Nanobody variants against a glutaredoxin domain-containing protein

Target, a glutaredoxin domain-containing protein from Mesangiospermae: MDRVMKMASERAVVIFTLSSCCMCHTVTRLFCDLGVNALVHELDQDPRGKEMERALLKLLGRGPPVPAVFIGGKLVGGTNKIMSLHLGGELIPMLKNAGALWL

Starting nanobody, numbered sequentially along the chain: QWQLVESGGGLVQAGGSLRLSCTASGFTVSDRHNGWYRQTAGNEREWVAFIDSRGGPAYADSVKGRFTISRDNAKNTVYLQMNSLKPEDTAVYYCAAWSIRYGRSSWGQGTPVTVSS

Computed backbone of the complex, before any changes:
């Protein structure tokens, strides 16, 4: 839990992923298209990745533990939440408030 | 002036299929992020499908394998092919477009879909 929260605070946008996760790639690409320099953590590359995966599962509740997106050090959600915010026009203001975008 | 208009909704029996269309006017759907949401009465909007600026699709788990999103740039239209429909797919379906160039979202007015058991 504390490792997840520490890593989540390292940049304005942090995305926890697994290399085998198709939706993780989709979400990461979305932020790239928006011009955001997100920090992407591949859990399968981290020696504590299984511990962090279990912590993310608890934080997100139901559904897969990745992708898990933190903006401004706060958990926003997984794929469904990010897509909902983006297409609803709420994601860009959130990114600006966190200093991940301007203008 | 910028409009998205959904069509193709209606009443269908469980197991059936529908194809929703979302036609843009005043702007083009090319080089945008497009998607579909659905909403039942008294509930939150649920994301259904997404197509990126390069045509890469993504789907919510609840519809994966049954629904297909596509885009026809020549007709300025985004489609949602819905197969193997279930009563829980009953909702008003909305399309959305996010403009990379202008940083704005646009919404349609919705098209109702009812799936009878």
């Amino acid at each position: 839990m504390d490792r997840v929260m520490k890593m989540a605070s390292e940049r304005a946008v942090v995305i926890f992923t697994l290399s085998s996760c198709c939706m993780c790639h989709t979400v990461t690409r979305l932020f790239c298209d928006l011009g955001v320099n997100a920090l992407v953590h591949e859990l399968d590359q981290d020696p504590r990745g299984k511990e962090m995966e279990r912590a993310l599962l608890k934080l997100l509740g139901r559904g897969p533990p990745v992708p898990a997106v933190f903006i401004g050090g706060k958990l926003v959600g997984g794929t469904n939440k990010i897509m909902s915010l983006h297409l609803g026009g709420e994601l860009i203001p959130m990114l600006k408030n966190a200093g991940a975008l301007w203008l | 002036q910028w409009q998205l208009v959904e069509s193709g909704g209606g009443l269908v029996q469980a197991g059936g299929s529908l194809r929703l269309s979302c036609t843009a006017s005043g702007f083009t759907v090319s080089d945008r992020h497009n998607g579909w949401y659905r909403q039942t009465a008294g509930n939150e909007r649920e994301w259904v499908a997404f197509i990126d600026s390069r045509g890469g699709p993504a789907y919510a788990d609840s519809v994966k394998g049954r629904f297909t999103i596509s885009r026809d740039n020549a007709k300025n239209t985004v489609y949602l092919q819905m197969n193997s429909l279930k009563p829980e797919d009953t909702a008003v379906y909305y399309c959305a477009a996010w403009s990379i160039r202008y940083g704005r979202s646009s919404w349609g007015q919705g098209t109702p879909v009812t799936v009878s058991s």

All structures and binding effects described here were predicted by computation, and none was measured.

Round 1. The binder variant His33Tyr + Trp98Tyr was predicted to be strongly affinity-lowering. In the starting design, His33 in CDR1 hydrogen-bonded to target Asp33 and His86, while Trp98 in CDR3 lay against target Leu34, His86 and Ile92. The variant could not be placed reliably on the target, and the two edits' effects could not be separated.

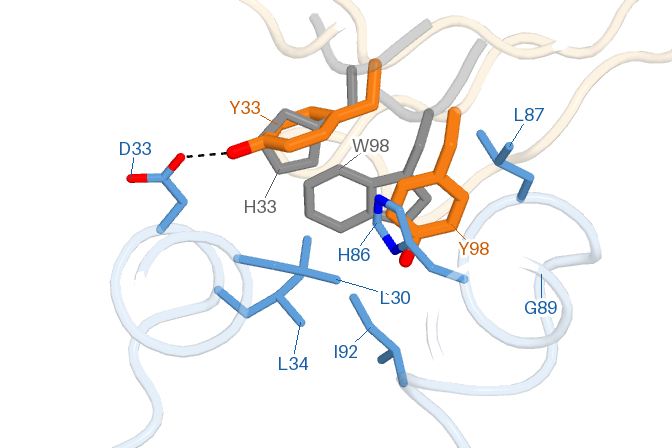
His33Tyr + Trp98Tyr near target Asp33, Leu34, His86 and Ile92, with old side chains gray, new ones orange and target residues blue. Here and below, any dashes link polar atoms that lie close in one sampled model; only those that persist from model to model count as bonds in the text.

Round 2. The His33Tyr + Arg54Lys variant was expected to lose much of its affinity. Arg54 in CDR2 had rested against target Arg29, despite their like charges. Lysine kept that charge, but no dependable binding mode emerged. Suspicion fell on His33Tyr, shared with round 1, and the starting design remained the incumbent.

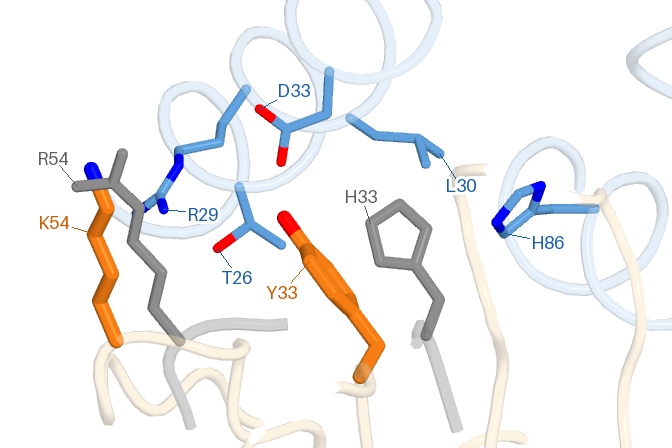
His33Tyr + Arg54Lys with target Arg29, Asp33 and His86.

Round 3. Following Gly35Glu, the target was predicted to be bound far worse than by the incumbent. Gly35 in CDR1 only grazed target Leu87, and the variant had no trustworthy placement. Probably a charged side chain could not be accommodated so close to that leucine.

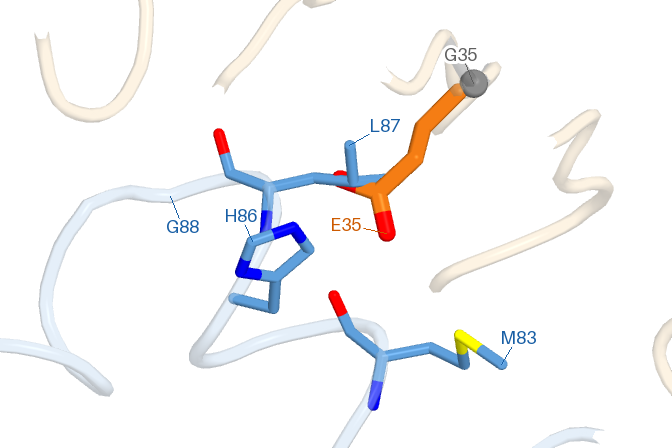
Gly35Glu overlaid on the incumbent's pose, near target Met83, His86 and Leu87.

Round 4. With Phe50Tyr, the modelled complex seemed about as tightly bound as before. Either ring at this CDR2 position sat against target Thr26 and Met83, so the hydroxyl apparently added little. Binder Ser105 lost its hydrogen bond to the backbone of target His86. The edit was not kept.

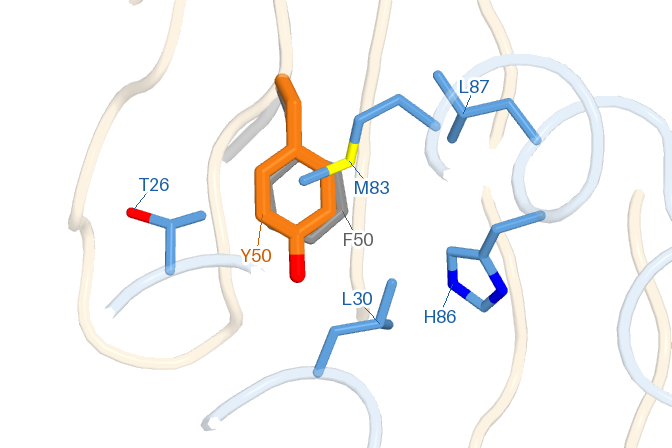
Phe50Tyr beside target Thr26 and Met83.

Round 5. His33Tyr alone was computed to be strongly affinity-lowering. Histidine had touched target Leu30 and hydrogen-bonded to Asp33 and His86, whereas tyrosine left the binder's position uncertain. The larger ring probably could not reproduce that polar geometry, which could also account for rounds 1 and 2.

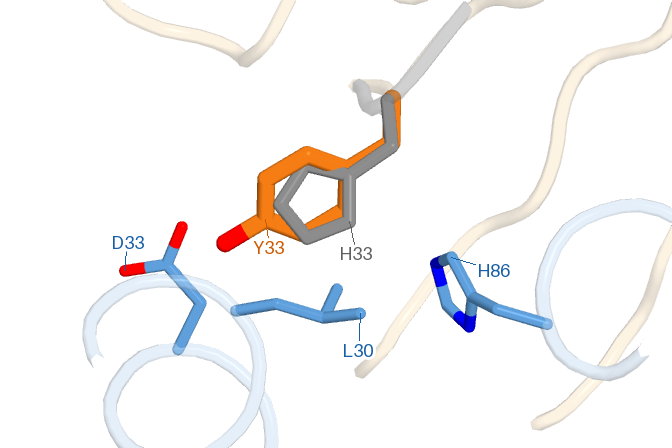
His33Tyr overlaid on the incumbent's pose, with target Leu30, Asp33 and His86.

Round 6. The Trp98Phe variant was predicted to gain affinity, and it became the incumbent. Phenylalanine kept contact with target His86 and Ile92 and traded Leu34 for Leu87 and Gly89. The smaller ring seemingly fitted this largely nonpolar patch better, enough to offset binder His33 losing contact with target Asp33 and binder Ser105 losing its hydrogen bond.

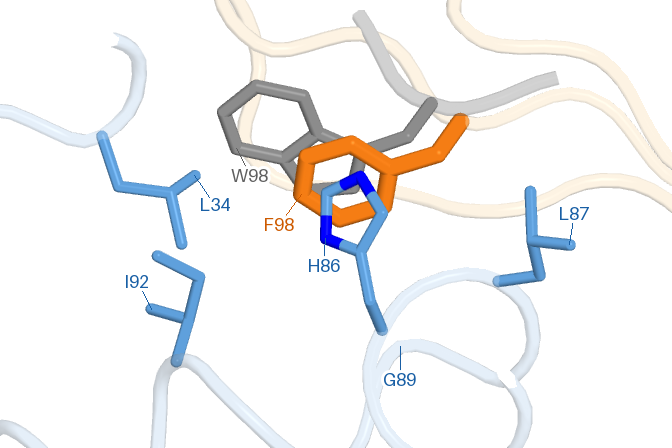
Trp98Phe among target Leu34, His86, Leu87, Gly89 and Ile92.

Round 7. Following Arg54Tyr, predicted binding was worse than the incumbent's. In that incumbent, binder Arg54 formed a salt bridge with target Asp33 as well as leaning on Arg29. Tyrosine kept the Arg29 contact and removed the like-charge pairing, but losing the salt bridge apparently cost more.

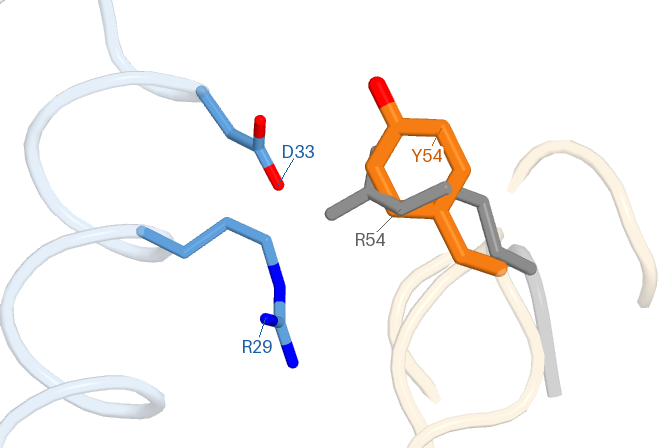
Arg54Tyr next to target Arg29 and Asp33.

Round 8. With Pro57Thr, the modelled complex seemed more tightly bound, and the edit joined Trp98Phe in the incumbent. Pro57 in CDR2 had made no consistent contact, whereas Thr57 hydrogen-bonded through its backbone to target Thr26. Replacing proline frees a backbone NH and relaxes the chain, either of which may have helped. Binder His33 also regained its hydrogen bond and packing with target Asp33, although binder Asp52 now sat near that same negative charge.

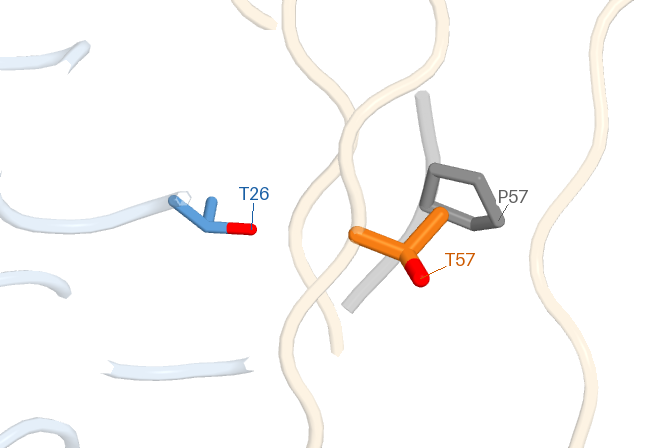
Pro57Thr beside target Thr26.

Round 9. Variant Ala58Val was predicted to be affinity-lowering. Ala58 in CDR2 touched target Met23, and valine reached Thr26 as well. However, binder Thr57 lost its backbone hydrogen bond, and binder His33 no longer packed against target Asp33. The branched side chain may have nudged the loop out of position.

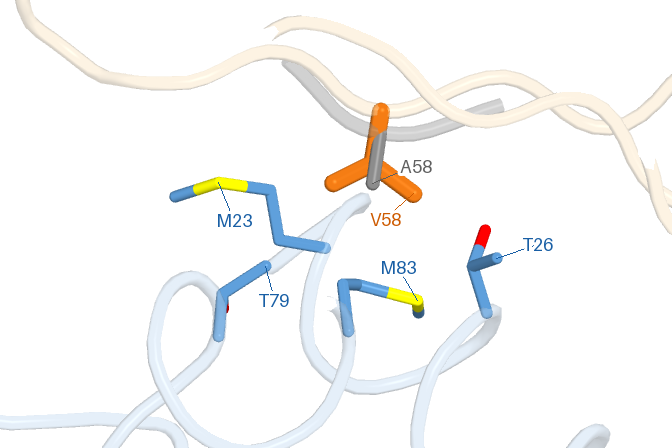
Ala58Val with target Met23, Thr26, Thr79 and Met83.

Round 10. The Gly35Glu variant, now built on the newer incumbent, was expected to lose a great deal of affinity. As in round 3, glycine's light touch on target Leu87 gave way to a complex with no reliable arrangement. The intervening edits had apparently made no room for glutamate.

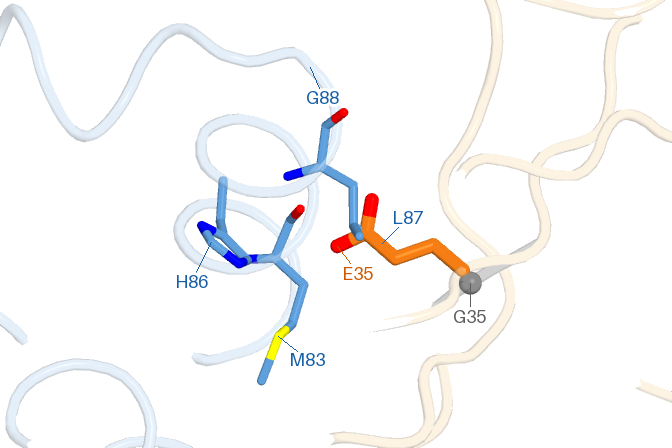
Gly35Glu superimposed on the incumbent's pose, by target Met83, Leu87 and Gly88.

Round 11. Following Tyr59Ser, the target was predicted to be bound about as well as by the incumbent. Tyr59 in CDR2 only brushed target Met23, and serine made similarly marginal contact with Met23 and Asn80. The tyrosine ring seemed to contribute little, and the edit was not carried forward.

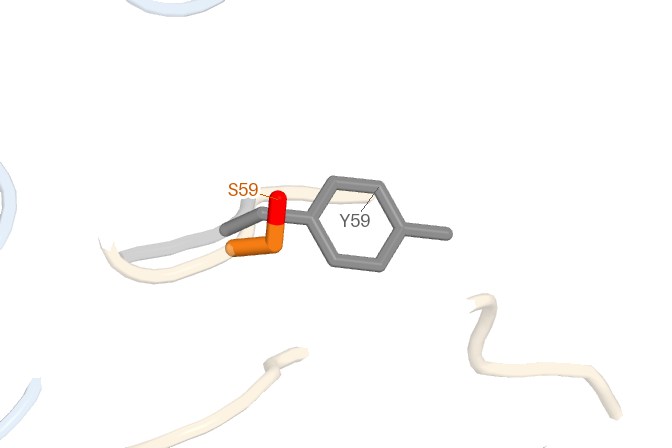
Tyr59Ser, with no target residue close enough to be drawn.

Round 12. With His33Tyr on this incumbent, the modelled complex seemed far more loosely bound. Histidine had both packed against and hydrogen-bonded to target Asp33 and His86, while the tyrosine variant again lacked a credible placement. The preference for histidine thus held in a second background.

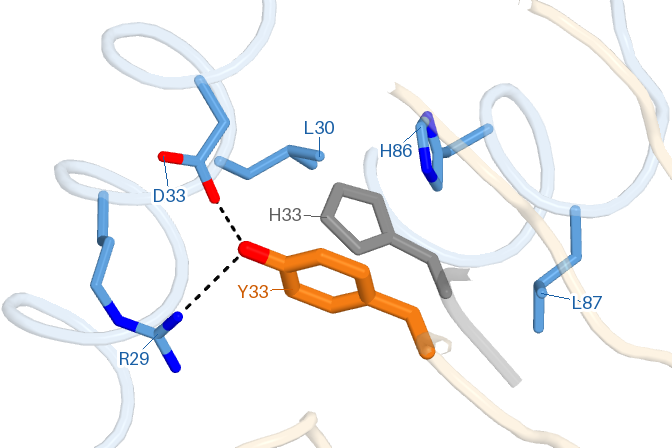
His33Tyr among target Leu30, Asp33 and His86.

Round 13. Variant Phe98His was computed to be affinity-lowering. In the incumbent, Phe98 lay against target Leu34, His86 and Ile92. Histidine stayed against His86 and hydrogen-bonded to its backbone, but lost both aliphatic partners. This suggested that hydrophobic packing mattered more here than an added polar bond.

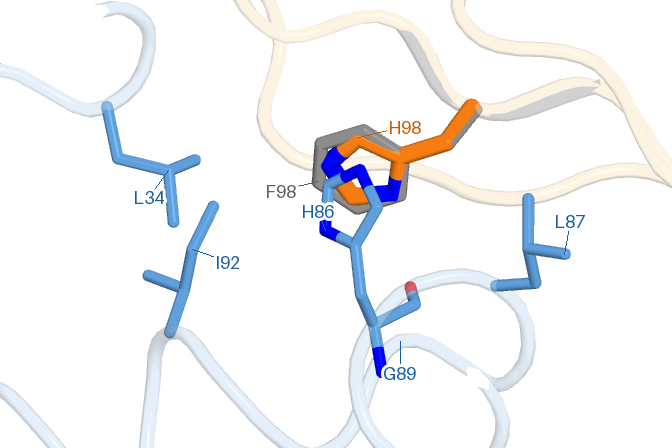
Phe98His near target Leu34, His86 and Ile92.

Round 14. The Asp52Asn + Phe98Tyr variant was predicted to lose affinity by a wide margin. Asn52 in CDR2 removed the like-charge pairing with target Asp33 but made no lasting contact. Tyr98 kept target His86 and Ile92 and exchanged Leu34 for Gly89. These modest shifts did not explain so large a drop, and neither edit was tested alone.

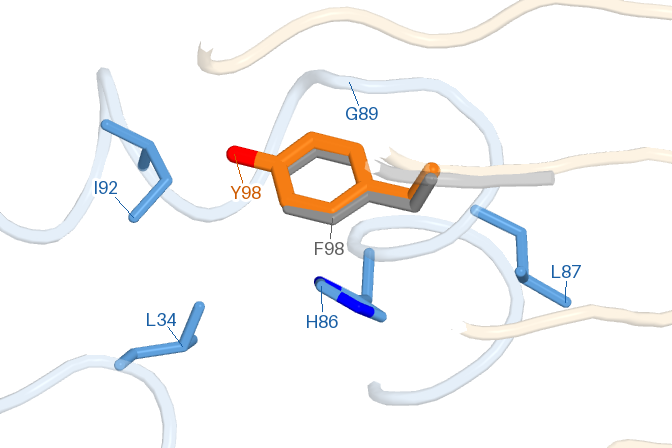
Phe98Tyr with target Leu34, His86, Gly89 and Ile92.

Round 15. Following His33Tyr + Ile100Leu, predicted binding was far worse than the incumbent's. Ile100 in CDR3 had only skimmed target Asp33, and the variant's contacts were too uncertain to read. Replacing binder His33 had been very damaging by itself, so this round said little about Leu100.

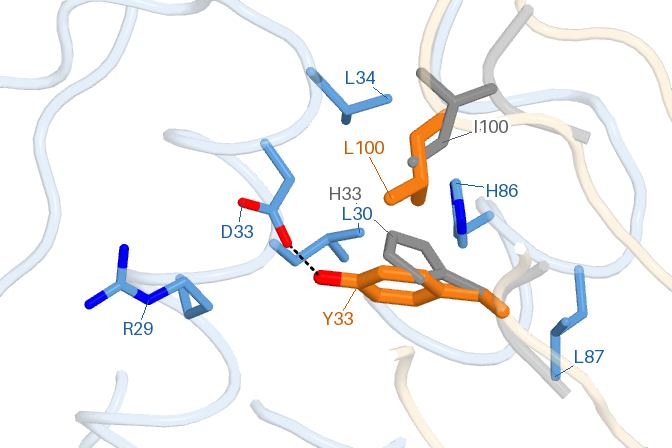
His33Tyr + Ile100Leu near target Asp33, Leu34 and His86.

Round 16. With Arg54Glu, the modelled complex seemed much more loosely bound. Glutamate formed a salt bridge with target Arg29, but arginine's packing there and its bridge to target Asp33 were gone. With binder Asp52 already close to Asp33, another acid may have concentrated too much negative charge. That would fit the milder loss with neutral tyrosine in round 7.

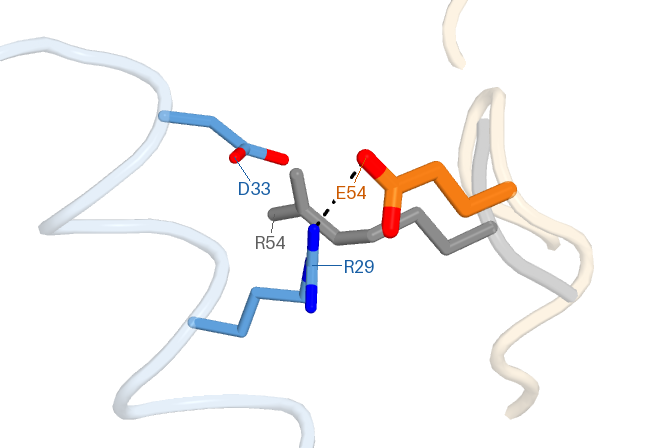
Arg54Glu beside target Arg29 and Asp33.

Round 17. Variant Tyr59Trp + Gly103Glu was predicted to be affinity-enhancing, and both edits were kept. Trp59 lay against target Cys22 and Met23, where tyrosine had hardly reached Met23. In CDR3, Glu103 turned glycine's glancing contact with target Ile92 into real packing and formed a salt bridge with Lys96. Binder Phe98 also gained contact with target Leu87, and binder Ile100 with target Leu34. Either edit, or both, could have supplied the gain.

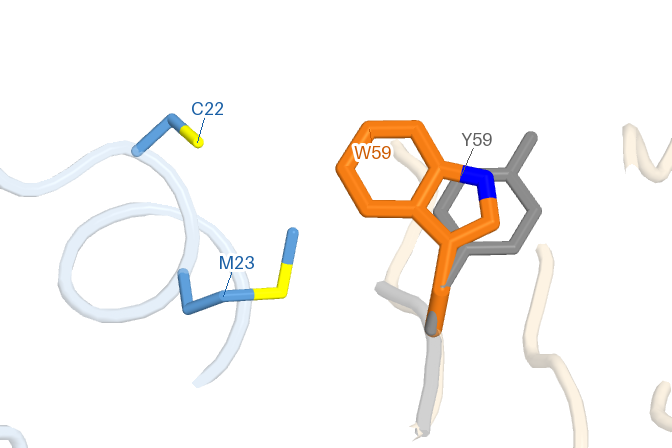
Tyr59Trp beside target Cys22 and Met23.

The best design overall carried Pro57Thr + Tyr59Trp + Trp98Phe + Gly103Glu. Its predicted binding was far better than the starting design's, with moderate confidence in the modelled interface.

Final sequence: QWQLVESGGGLVQAGGSLRLSCTASGFTVSDRHNGWYRQTAGNEREWVAFIDSRGGTAWADSVKGRFTISRDNAKNTVYLQMNSLKPEDTAVYYCAAFSIRYERSSWGQGTPVTVSS

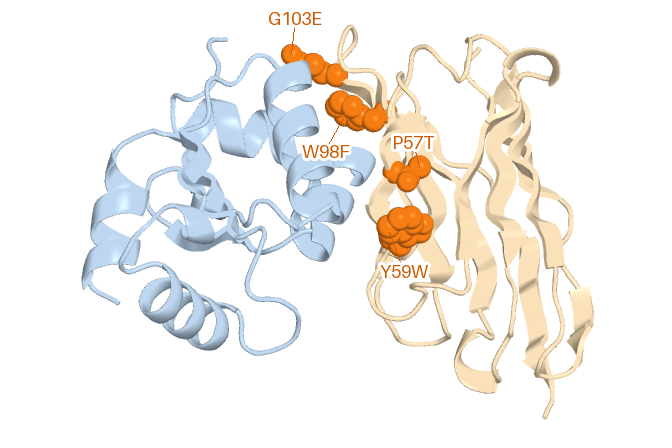
The whole final complex, with the target pale blue, the binder pale orange and the side chains that differ from the start as orange spheres.

Taken together, the predictions favored a binder that met target Asp33 with two partners: histidine at position 33, which also hydrogen-bonded to target His86, and arginine at 54 for a salt bridge. At 98 they favored phenylalanine, a compact nonpolar ring, against target His86, Leu87 and Ile92. Binder Tyr37, Trp47 and Phe50 provided an aromatic surface for the target helix running through Met83 and Leu87, though only position 50 was varied, and it tolerated tyrosine.

In CDR2, the predictions preferred threonine to proline at 57, with its backbone bonded to target Thr26, and a small side chain at 58. Tryptophan at 59 and glutamate at 103 were favored as a pair, reaching target Met23 and Lys96 respectively. The binder substitutions they advised against were tyrosine at 33, glutamate in place of Gly35, tyrosine or glutamate at 54, valine at 58, histidine at 98, and the combination Asp52Asn + Phe98Tyr.